Student: The target is a type II toxin-antitoxin system Phd/YefM family antitoxin from Lactiplantibacillus: MRAVPYNQFQRNLSNYMKQVNHDSDSLLVTTKQPENAIVVIGKRDYDAMQETMYLLSSEKTHAEINRGAAQFNDHSGG

The starting nanobody, numbered sequentially along its chain, is: QVQLQESGGGLVQAGGSLRLSCAASGRTSSINLVGWFRQAPGKEREFVAAILWLGPVTKYVDSVKGRFTISRDNSKNTVYLEMNSLKPEDTAVYYCGAVALRRVGGTNPSEYDYWGQGTQVTVSS

Co-folded model of the target and the binder:
């Protein structure tokens, strides 16, 4: 994971936000106290990760939803 | 750009075990999901297991549940597939794939952006 010290991140916040979003990248912001470190990702990347987690938790349900939708659309032709 | 390298395949008797490794290099900070797929001769590439790159969430195809374990070593940018109680029907070329951070992916190989070259697993009866 790409790491940036807190002071550098703070001084260049706007540029790092642009880089993280433009490059679709994850960033570890480090501090002298390791328990205060944070991981930064762009909002669109966060949303994609949340949707991926949903698909992984419901593989059978996702497949059943798609198959059911196709079946329902066929029946609704009447 | 992400590069994936599989290793650990080979020939094993039914009931045996193998451990596959998928080493990621390049822009590994841009990975969302890593998955293992397999392809037997004359068949389509099928999902085996996946693990989220930035979290603990995993998924397995039903036929390998209880026998296979996917895991990740963050310090090595490596994903493992521990395969136990192997059966002849597990014989295939095993591929690791990765989904880019901005993309959504799951069990469909068409959702994966990067692929390794594959490693052969052969289970004899």

Tutor: All structures and binding changes here are computed by a prediction model, not measured.

Student: What does Ser29Gly+Lys59Ile+Arg102Lys+Thr107Val do to the nanobody?

Tutor: It gives a predicted gain and becomes the running best. The pose shifts: Ile59 in CDR2 adds target His62 and Ile65 to its Leu56 contact, and Val107 in CDR3 newly meets target Thr61 and Ile65. This greasy packing may outweigh two sacrifices, Ser29's hydrogen bond to target Asp25 and Arg102's salt bridge to target Asp45.

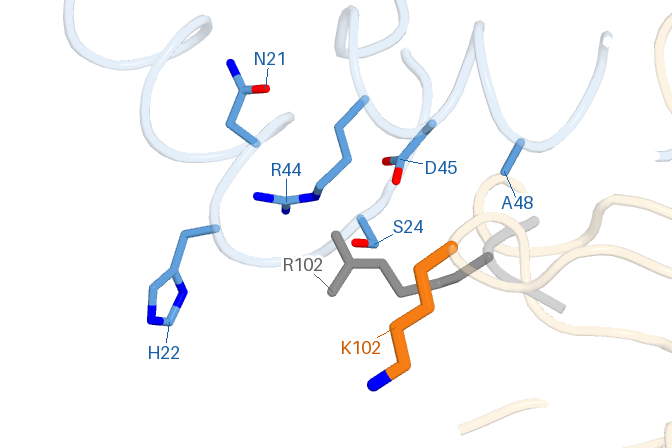
Arg102Lys near target Ser24, Arg44 and Asp45, with the old side chain gray, the new orange and target residues blue. Throughout, dashed lines are the polar contacts of just the one model drawn; the text counts only contacts that most of the models share.

Student: What about Thr28Arg+Asn32Met+Val104Met+Val107Trp?

Tutor: Predicted affinity is far lower, with no reliable placement on the target. Val104 had rested against target Ala48 and Glu51, and Val107 against Thr61 and Ile65. Larger side chains may not fit, though CDR1's hydrogen-bonding Thr28 and Asn32 are replaced too.

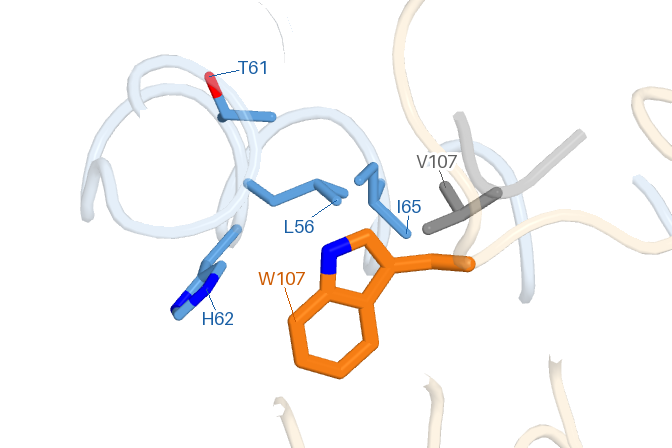
Val107Trp beside target Leu56, Thr61, His62 and Ile65.

Student: And Ser30Glu+Leu33Thr+Leu101Arg+Lys102Asn?

Tutor: That is a large predicted loss, and the docking is uncertain. In CDR3, Leu101 had lain against target Asp25 and Asp45. Arginine might seem suited to those acids, but it does not rescue a set that also puts glutamate near target Asp25.

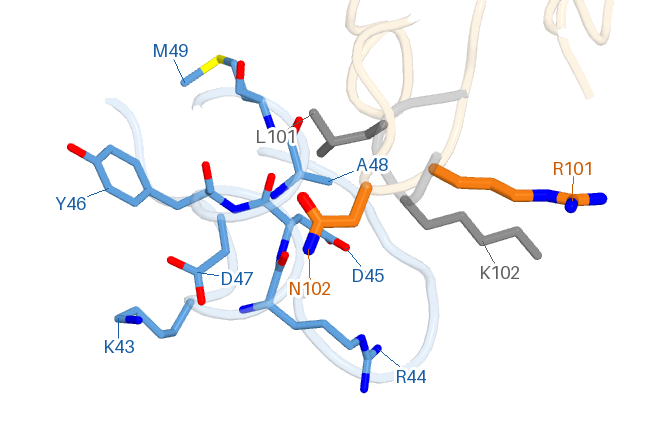
Leu101Arg and Lys102Asn, overlaid on the earlier pose, near target Arg44, Asp45 and Ala48.

Student: How does Trp53Met+Gly55Val+Arg103Lys fare?

Tutor: It is expected to be a stronger binder and is carried forward. In CDR2, Val55 reaches target Met49 and Met53, where glycine had no lasting contact, and neighboring Leu54 picks up target Ile41. This hydrophobic cover is a plausible cause, since binder position 53 stays off the target and 103 only grazes it. Binder Asn32 loses its hydrogen bond to target Thr52.

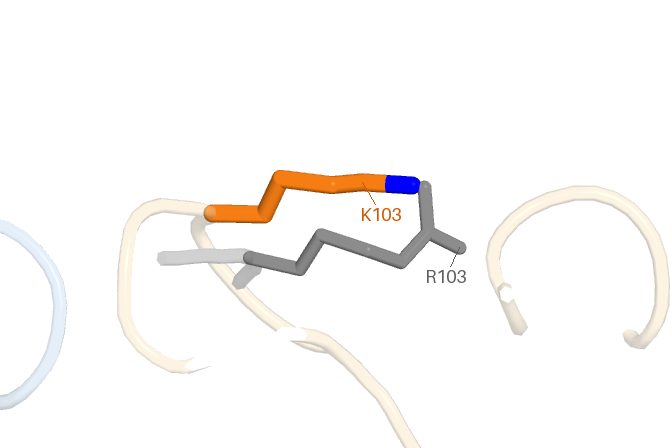
Arg103Lys, with no target residue close enough to draw.

Student: What happens with Thr28Ser+Lys102Arg?

Tutor: Predicted affinity is lower. Arg102 regains hydrogen bonds and its salt bridge to target Asp45, but sits near the like charge of target Arg44. Meanwhile, Ser28 lacks threonine's hydrogen bond to the target Met1 backbone, and binder Ser30 loses its bond to target Asp25. A restored salt bridge does not guarantee an overall gain.

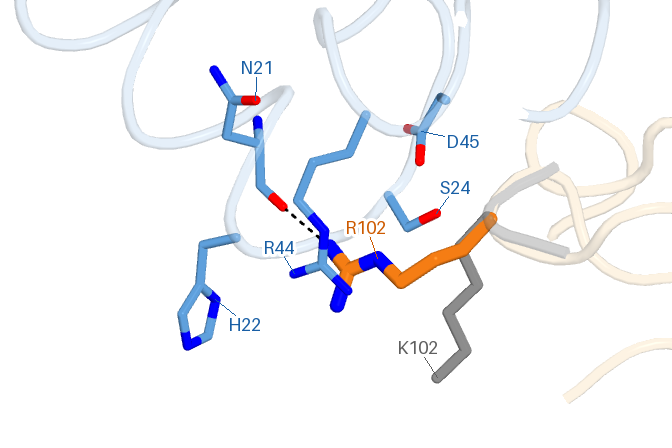
Lys102Arg near target Asn21, Ser24, Arg44 and Asp45.

Student: And Val104Asn+Asn108Thr, both in CDR3?

Tutor: The predicted loss is large. Asn104 keeps valine's contact with target Glu51 but loses Ala48, while position 108 goes from no stable contact to brushing target Glu64. Polar asparagine may cover this helix face poorly, though so small a contact change hardly explains the size of the drop.

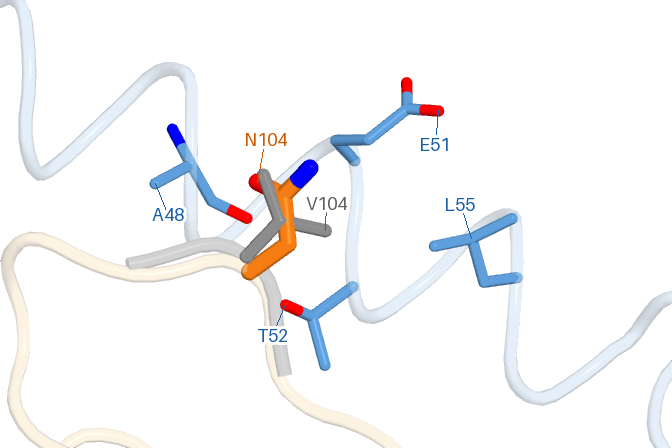
Val104Asn beside target Ala48, Glu51, Thr52 and Leu55.

Student: What comes of Thr28Leu+Asn32Arg+Leu52Phe+Leu101Ile?

Tutor: A much weaker binder is expected, with no dependable pose. Binder Asn32 and Leu52 had only skimmed the target helix around Met49 and Met53, and bulkier replacements may crowd it. The set also removes Thr28's hydroxyl and reshapes the side chain facing target Asp25 and Asp45.

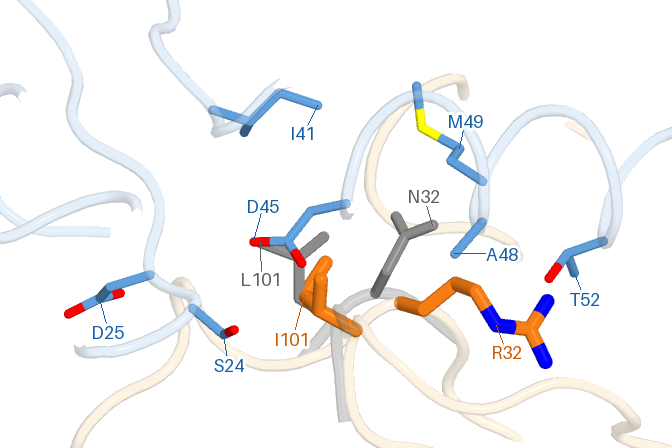
Leu101Ile and Asn32Arg, overlaid on the earlier pose, near target Asp25, Asp45 and Met49.

Student: How about Lys102Arg+Val104Thr+Gly105Arg?

Tutor: It brings a predicted loss. Arg105 keeps glycine's backbone hydrogen bond to target Thr52, and adds packing on target Leu55 and a salt bridge to Glu64. However, Arg102 now approaches target Arg44 without bridging to Asp45, and Thr104 puts a hydroxyl into valine's old contacts. Repulsion or the burial of that polar group could offset the additions.

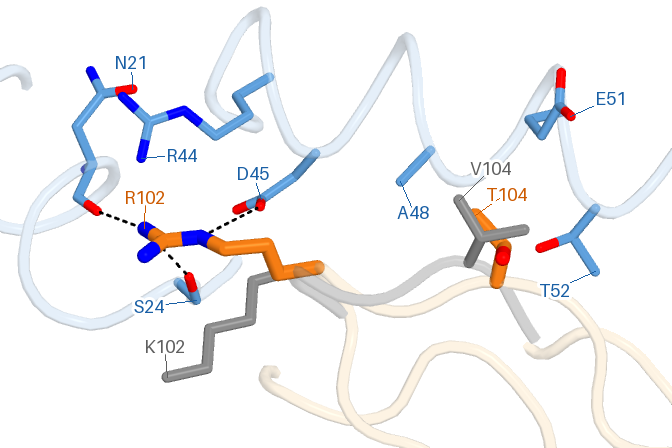
Lys102Arg and Val104Thr near target Ser24, Arg44, Ala48 and Glu51.

Student: What does Leu33Gly+Leu101Ile+Val104Ile+Gly105Ser give?

Tutor: Predicted affinity falls sharply, and the model cannot settle on a complex. The two isoleucines look conservative, but they alter the shapes lying against target Asp45 and Ala48. Glycine at binder position 33 may also loosen CDR1, while serine at 105 may strain the backbone that bonds to target Thr52.

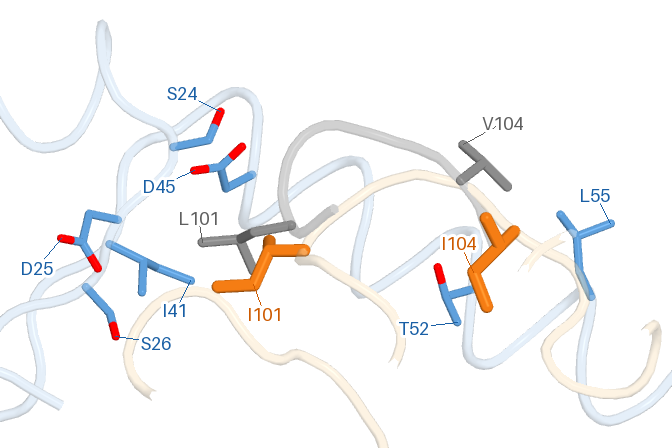
Leu101Ile and Val104Ile near target Asp25, Asp45, Thr52 and Leu55.

Student: And Leu54Arg+Leu101Tyr+Gly105Pro?

Tutor: This is a large predicted loss, without a trustworthy pose. Leu54 had nestled against target Ile41 and Met49, an unwelcoming place for a charge. Tyrosine adds bulk at 101, and proline at 105 restricts the backbone that had bonded to target Thr52. Any of these could be responsible.

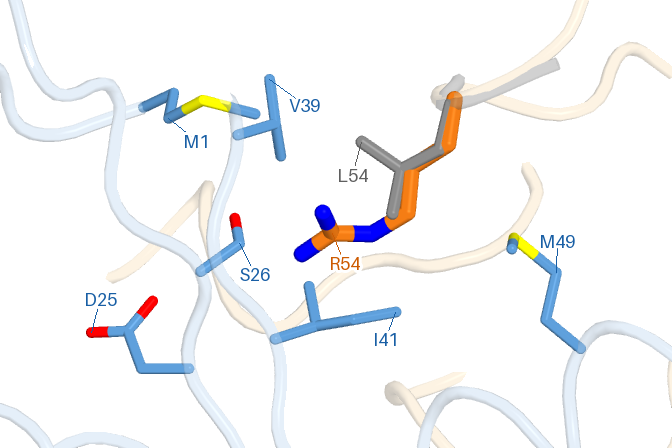
Leu54Arg, overlaid on the earlier pose, near target Val39, Ile41 and Met49.

Student: What about the pair Leu33Trp+Leu54Glu?

Tutor: It is expected to bind far more weakly, and its placement is unresolved. Glutamate brings the opposite charge from arginine to the same oily patch at target Ile41 and Met49, where burying either is probably costly. Tryptophan could also clash where Leu33 lightly touched target Thr52 and Leu56.

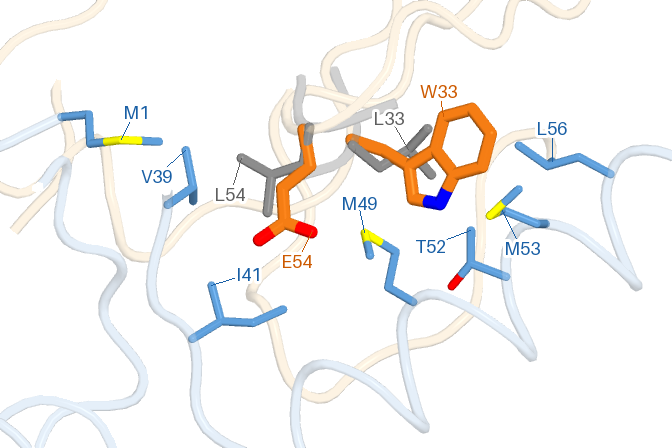
Leu54Glu and Leu33Trp, overlaid on the earlier pose, near target Ile41, Met49, Thr52 and Leu56.

Student: How does Arg27Asn+Asn32Arg+Leu54Ile do?

Tutor: Predicted affinity is much lower, with no convincing binding mode. Arg27 in CDR1 had formed salt bridges with target Asp23 and Asp25, which neutral asparagine cannot replace. Ile54 stays hydrophobic, but its branching differs, and Arg32 places a long, charged side chain near target Met49.

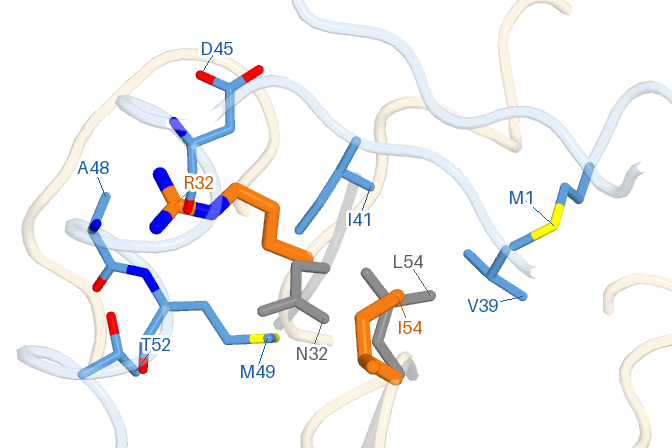
Leu54Ile and Asn32Arg, overlaid on the earlier pose, near target Ile41, Met49 and Thr52.

Student: And Gly29Asn+Val57Ile+Gly105Asn+Val107Lys?

Tutor: The result is a steep predicted loss and no reliable pose. Both glycines had hydrogen-bonded through their backbones, to target Ser26 and Thr52 respectively, and Val57 had touched target Met53. Lysine at 107 is one suspect, since it brings a charge to the packing against target Thr61 and Ile65.

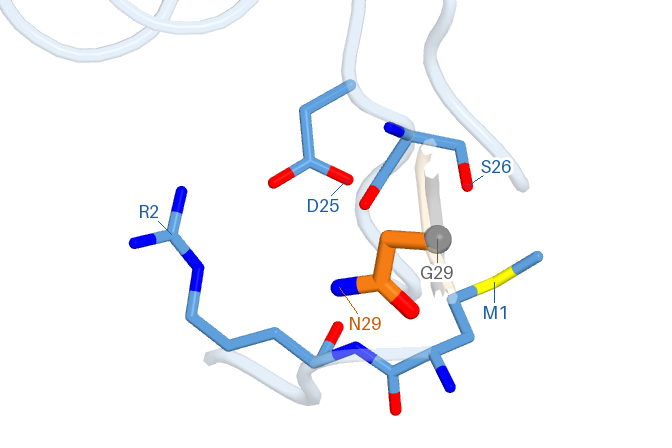
Gly29Asn, overlaid on the earlier pose, near target Met1, Asp25 and Ser26.

Student: What follows from Gly29Ile+Asn32Ser+Val55Trp+Gly105Gln?

Tutor: A weaker binder is expected. Trp55 spreads onto target Tyr46 and Gln50, and Gln105 bonds to target Thr61 and Glu64. But Ile29 trades its backbone bonds with target Ser26 for packing, and binder Arg27, Thr28 and Ser30 each lose a hydrogen bond. Disturbing CDR1 may cost more than the new contacts return.

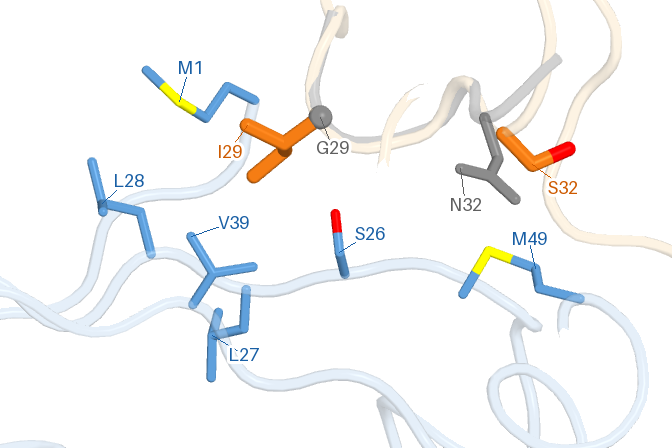
Gly29Ile and Asn32Ser, with the old binder overlaid on the new pose, near target Ser26, Leu28 and Met49.

Student: What about Ile31Thr+Glu111Asp?

Tutor: Predicted affinity is higher, making this the running best. Neither position holds a steady target contact before or after, though binder Asn108 gains a hydrogen bond to target Glu64. The loops may settle differently, but direct contacts at the substituted sites do not explain the gain.

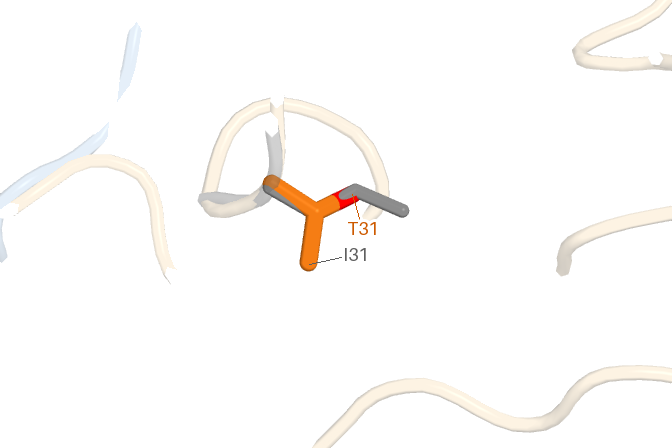
Ile31Thr, with no target residue near enough to show.

Student: And Thr28Ile+Gly29Ser in CDR1?

Tutor: That gives a large predicted loss. Ser29 keeps the backbone bonds to target Ser26 and adds a hydrogen bond to Asp25. Yet Ile28, branched like threonine but lacking its hydroxyl, only grazes target Met1, and binder Ser30 loses its bond to target Asp25. Threonine may be helping to position the whole loop.

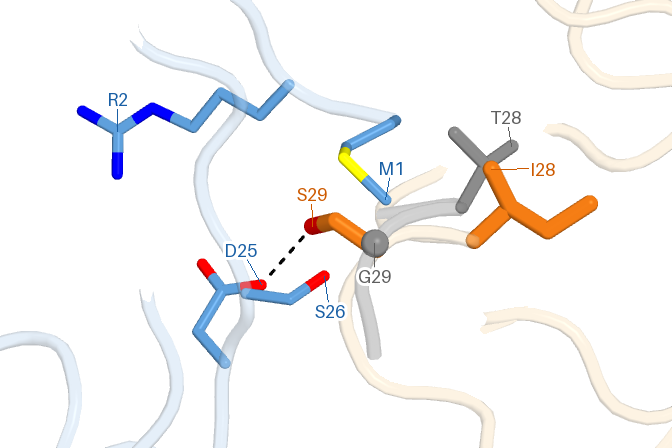
Gly29Ser and Thr28Ile beside target Met1, Arg2, Asp25 and Ser26.

Student: How does Thr28Glu+Ile59Tyr turn out?

Tutor: Predicted affinity drops a long way. Glu28 lets go of target Met1, and Tyr59 keeps target Leu56 but loses His62 and Ile65. Binder Val55 and Val57 also leave target Met53. The ring may fit less well than isoleucine, although both CDR1 and CDR2 lose contacts.

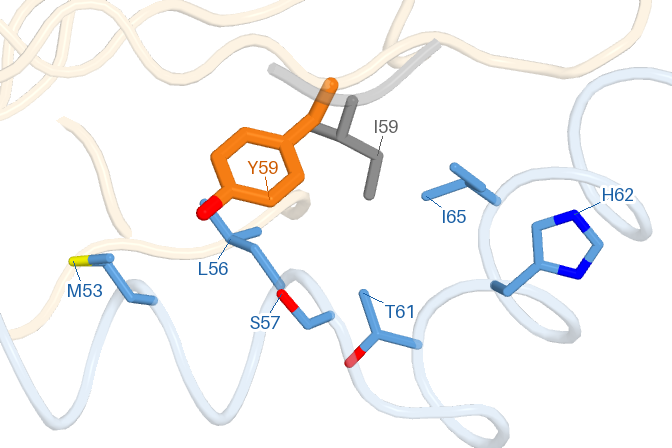
Ile59Tyr near target Leu56, His62 and Ile65.

Student: What about Gly29Ser+Ile59Lys+Lys102Arg+Val107Phe?

Tutor: It is a predicted loss. Three positions return to their starting residues. Lys59 bonds to the target Leu56 backbone but gives up His62 and Ile65, while Phe107 moves from target Thr61 and Ile65 to Leu55 and Leu56. Framework Phe47 also leaves target Ile65, and Thr28 loses its hydrogen bond. Uncovering that isoleucine is a plausible cost.

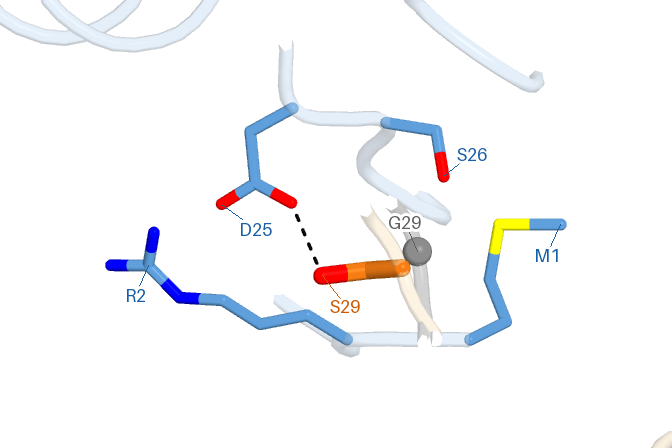
Gly29Ser beside target Met1, Arg2, Asp25 and Ser26.

Student: And Leu54Met+Leu101Ile+Lys102Leu+Gly105Ala?

Tutor: A far weaker binder is expected, with no settled pose. Position 54 stays nonpolar, but Leu102 puts grease where lysine met the polar target Ser24, and positions 101 and 105 change shape. Every set replacing Leu54 or Leu101 loses its pose, although neither is ever changed alone.

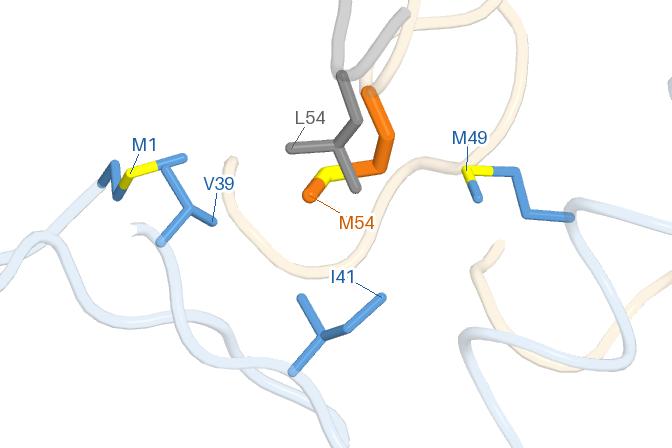
Leu54Met, overlaid on the earlier pose, near target Val39, Ile41 and Met49.

Student: Which design is best overall?

Tutor: The one combining Ser29Gly+Lys59Ile+Arg102Lys+Thr107Val, Trp53Met+Gly55Val+Arg103Lys and Ile31Thr+Glu111Asp. Its predicted affinity is far higher than the starting design's, and its interface is modelled with confidence.

Its sequence is: QVQLQESGGGLVQAGGSLRLSCAASGRTGSTNLVGWFRQAPGKEREFVAAILMLVPVTIYVDSVKGRFTISRDNSKNTVYLEMNSLKPEDTAVYYCGAVALKKVGGVNPSDYDYWGQGTQVTVSS

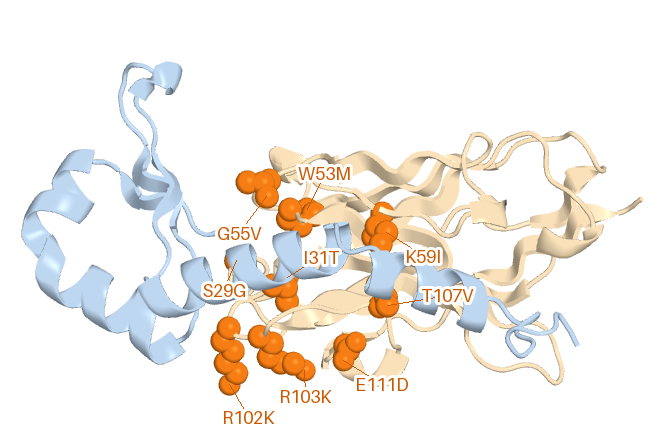
The whole final complex, with the target pale blue, the binder pale orange and side chains that differ from the start as orange spheres.

Student: So what does this target want from a binder?

Tutor: The predictions favor a polar anchor alongside close hydrophobic packing, though substitutions come in groups, so each position's role is inferred. In CDR1, they favor Arg27 against target Asp23 and Asp25, Thr28 bonding to target Met1, and backbone bonds from Gly29 and Ser30 to target Ser26 and Asp25.

In CDR2, they favor medium-sized aliphatic side chains: Leu54 on target Ile41 and Met49, and Val55 and Val57 on target Met53. Binder Ile59, Val107 and framework Phe47 and Val61 gather around target Ile65, while framework Asp62 bonds to target Asn66. CDR3 does best with Leu101 against target Asp25 and Asp45, Lys102 at target Ser24, compact Val104 on target Ala48, Gly105 bonding to target Thr52, and Asn108 reaching target Glu64.

The predictions argue against replacing Thr28 or Leu101, putting charges at binder positions 54, 59 or 107, and using aromatic rings in place of Ile59 or Val107. They also disfavor sets that restore Arg102 near target Arg44, and new contacts that come at the expense of the CDR1 hydrogen bonds.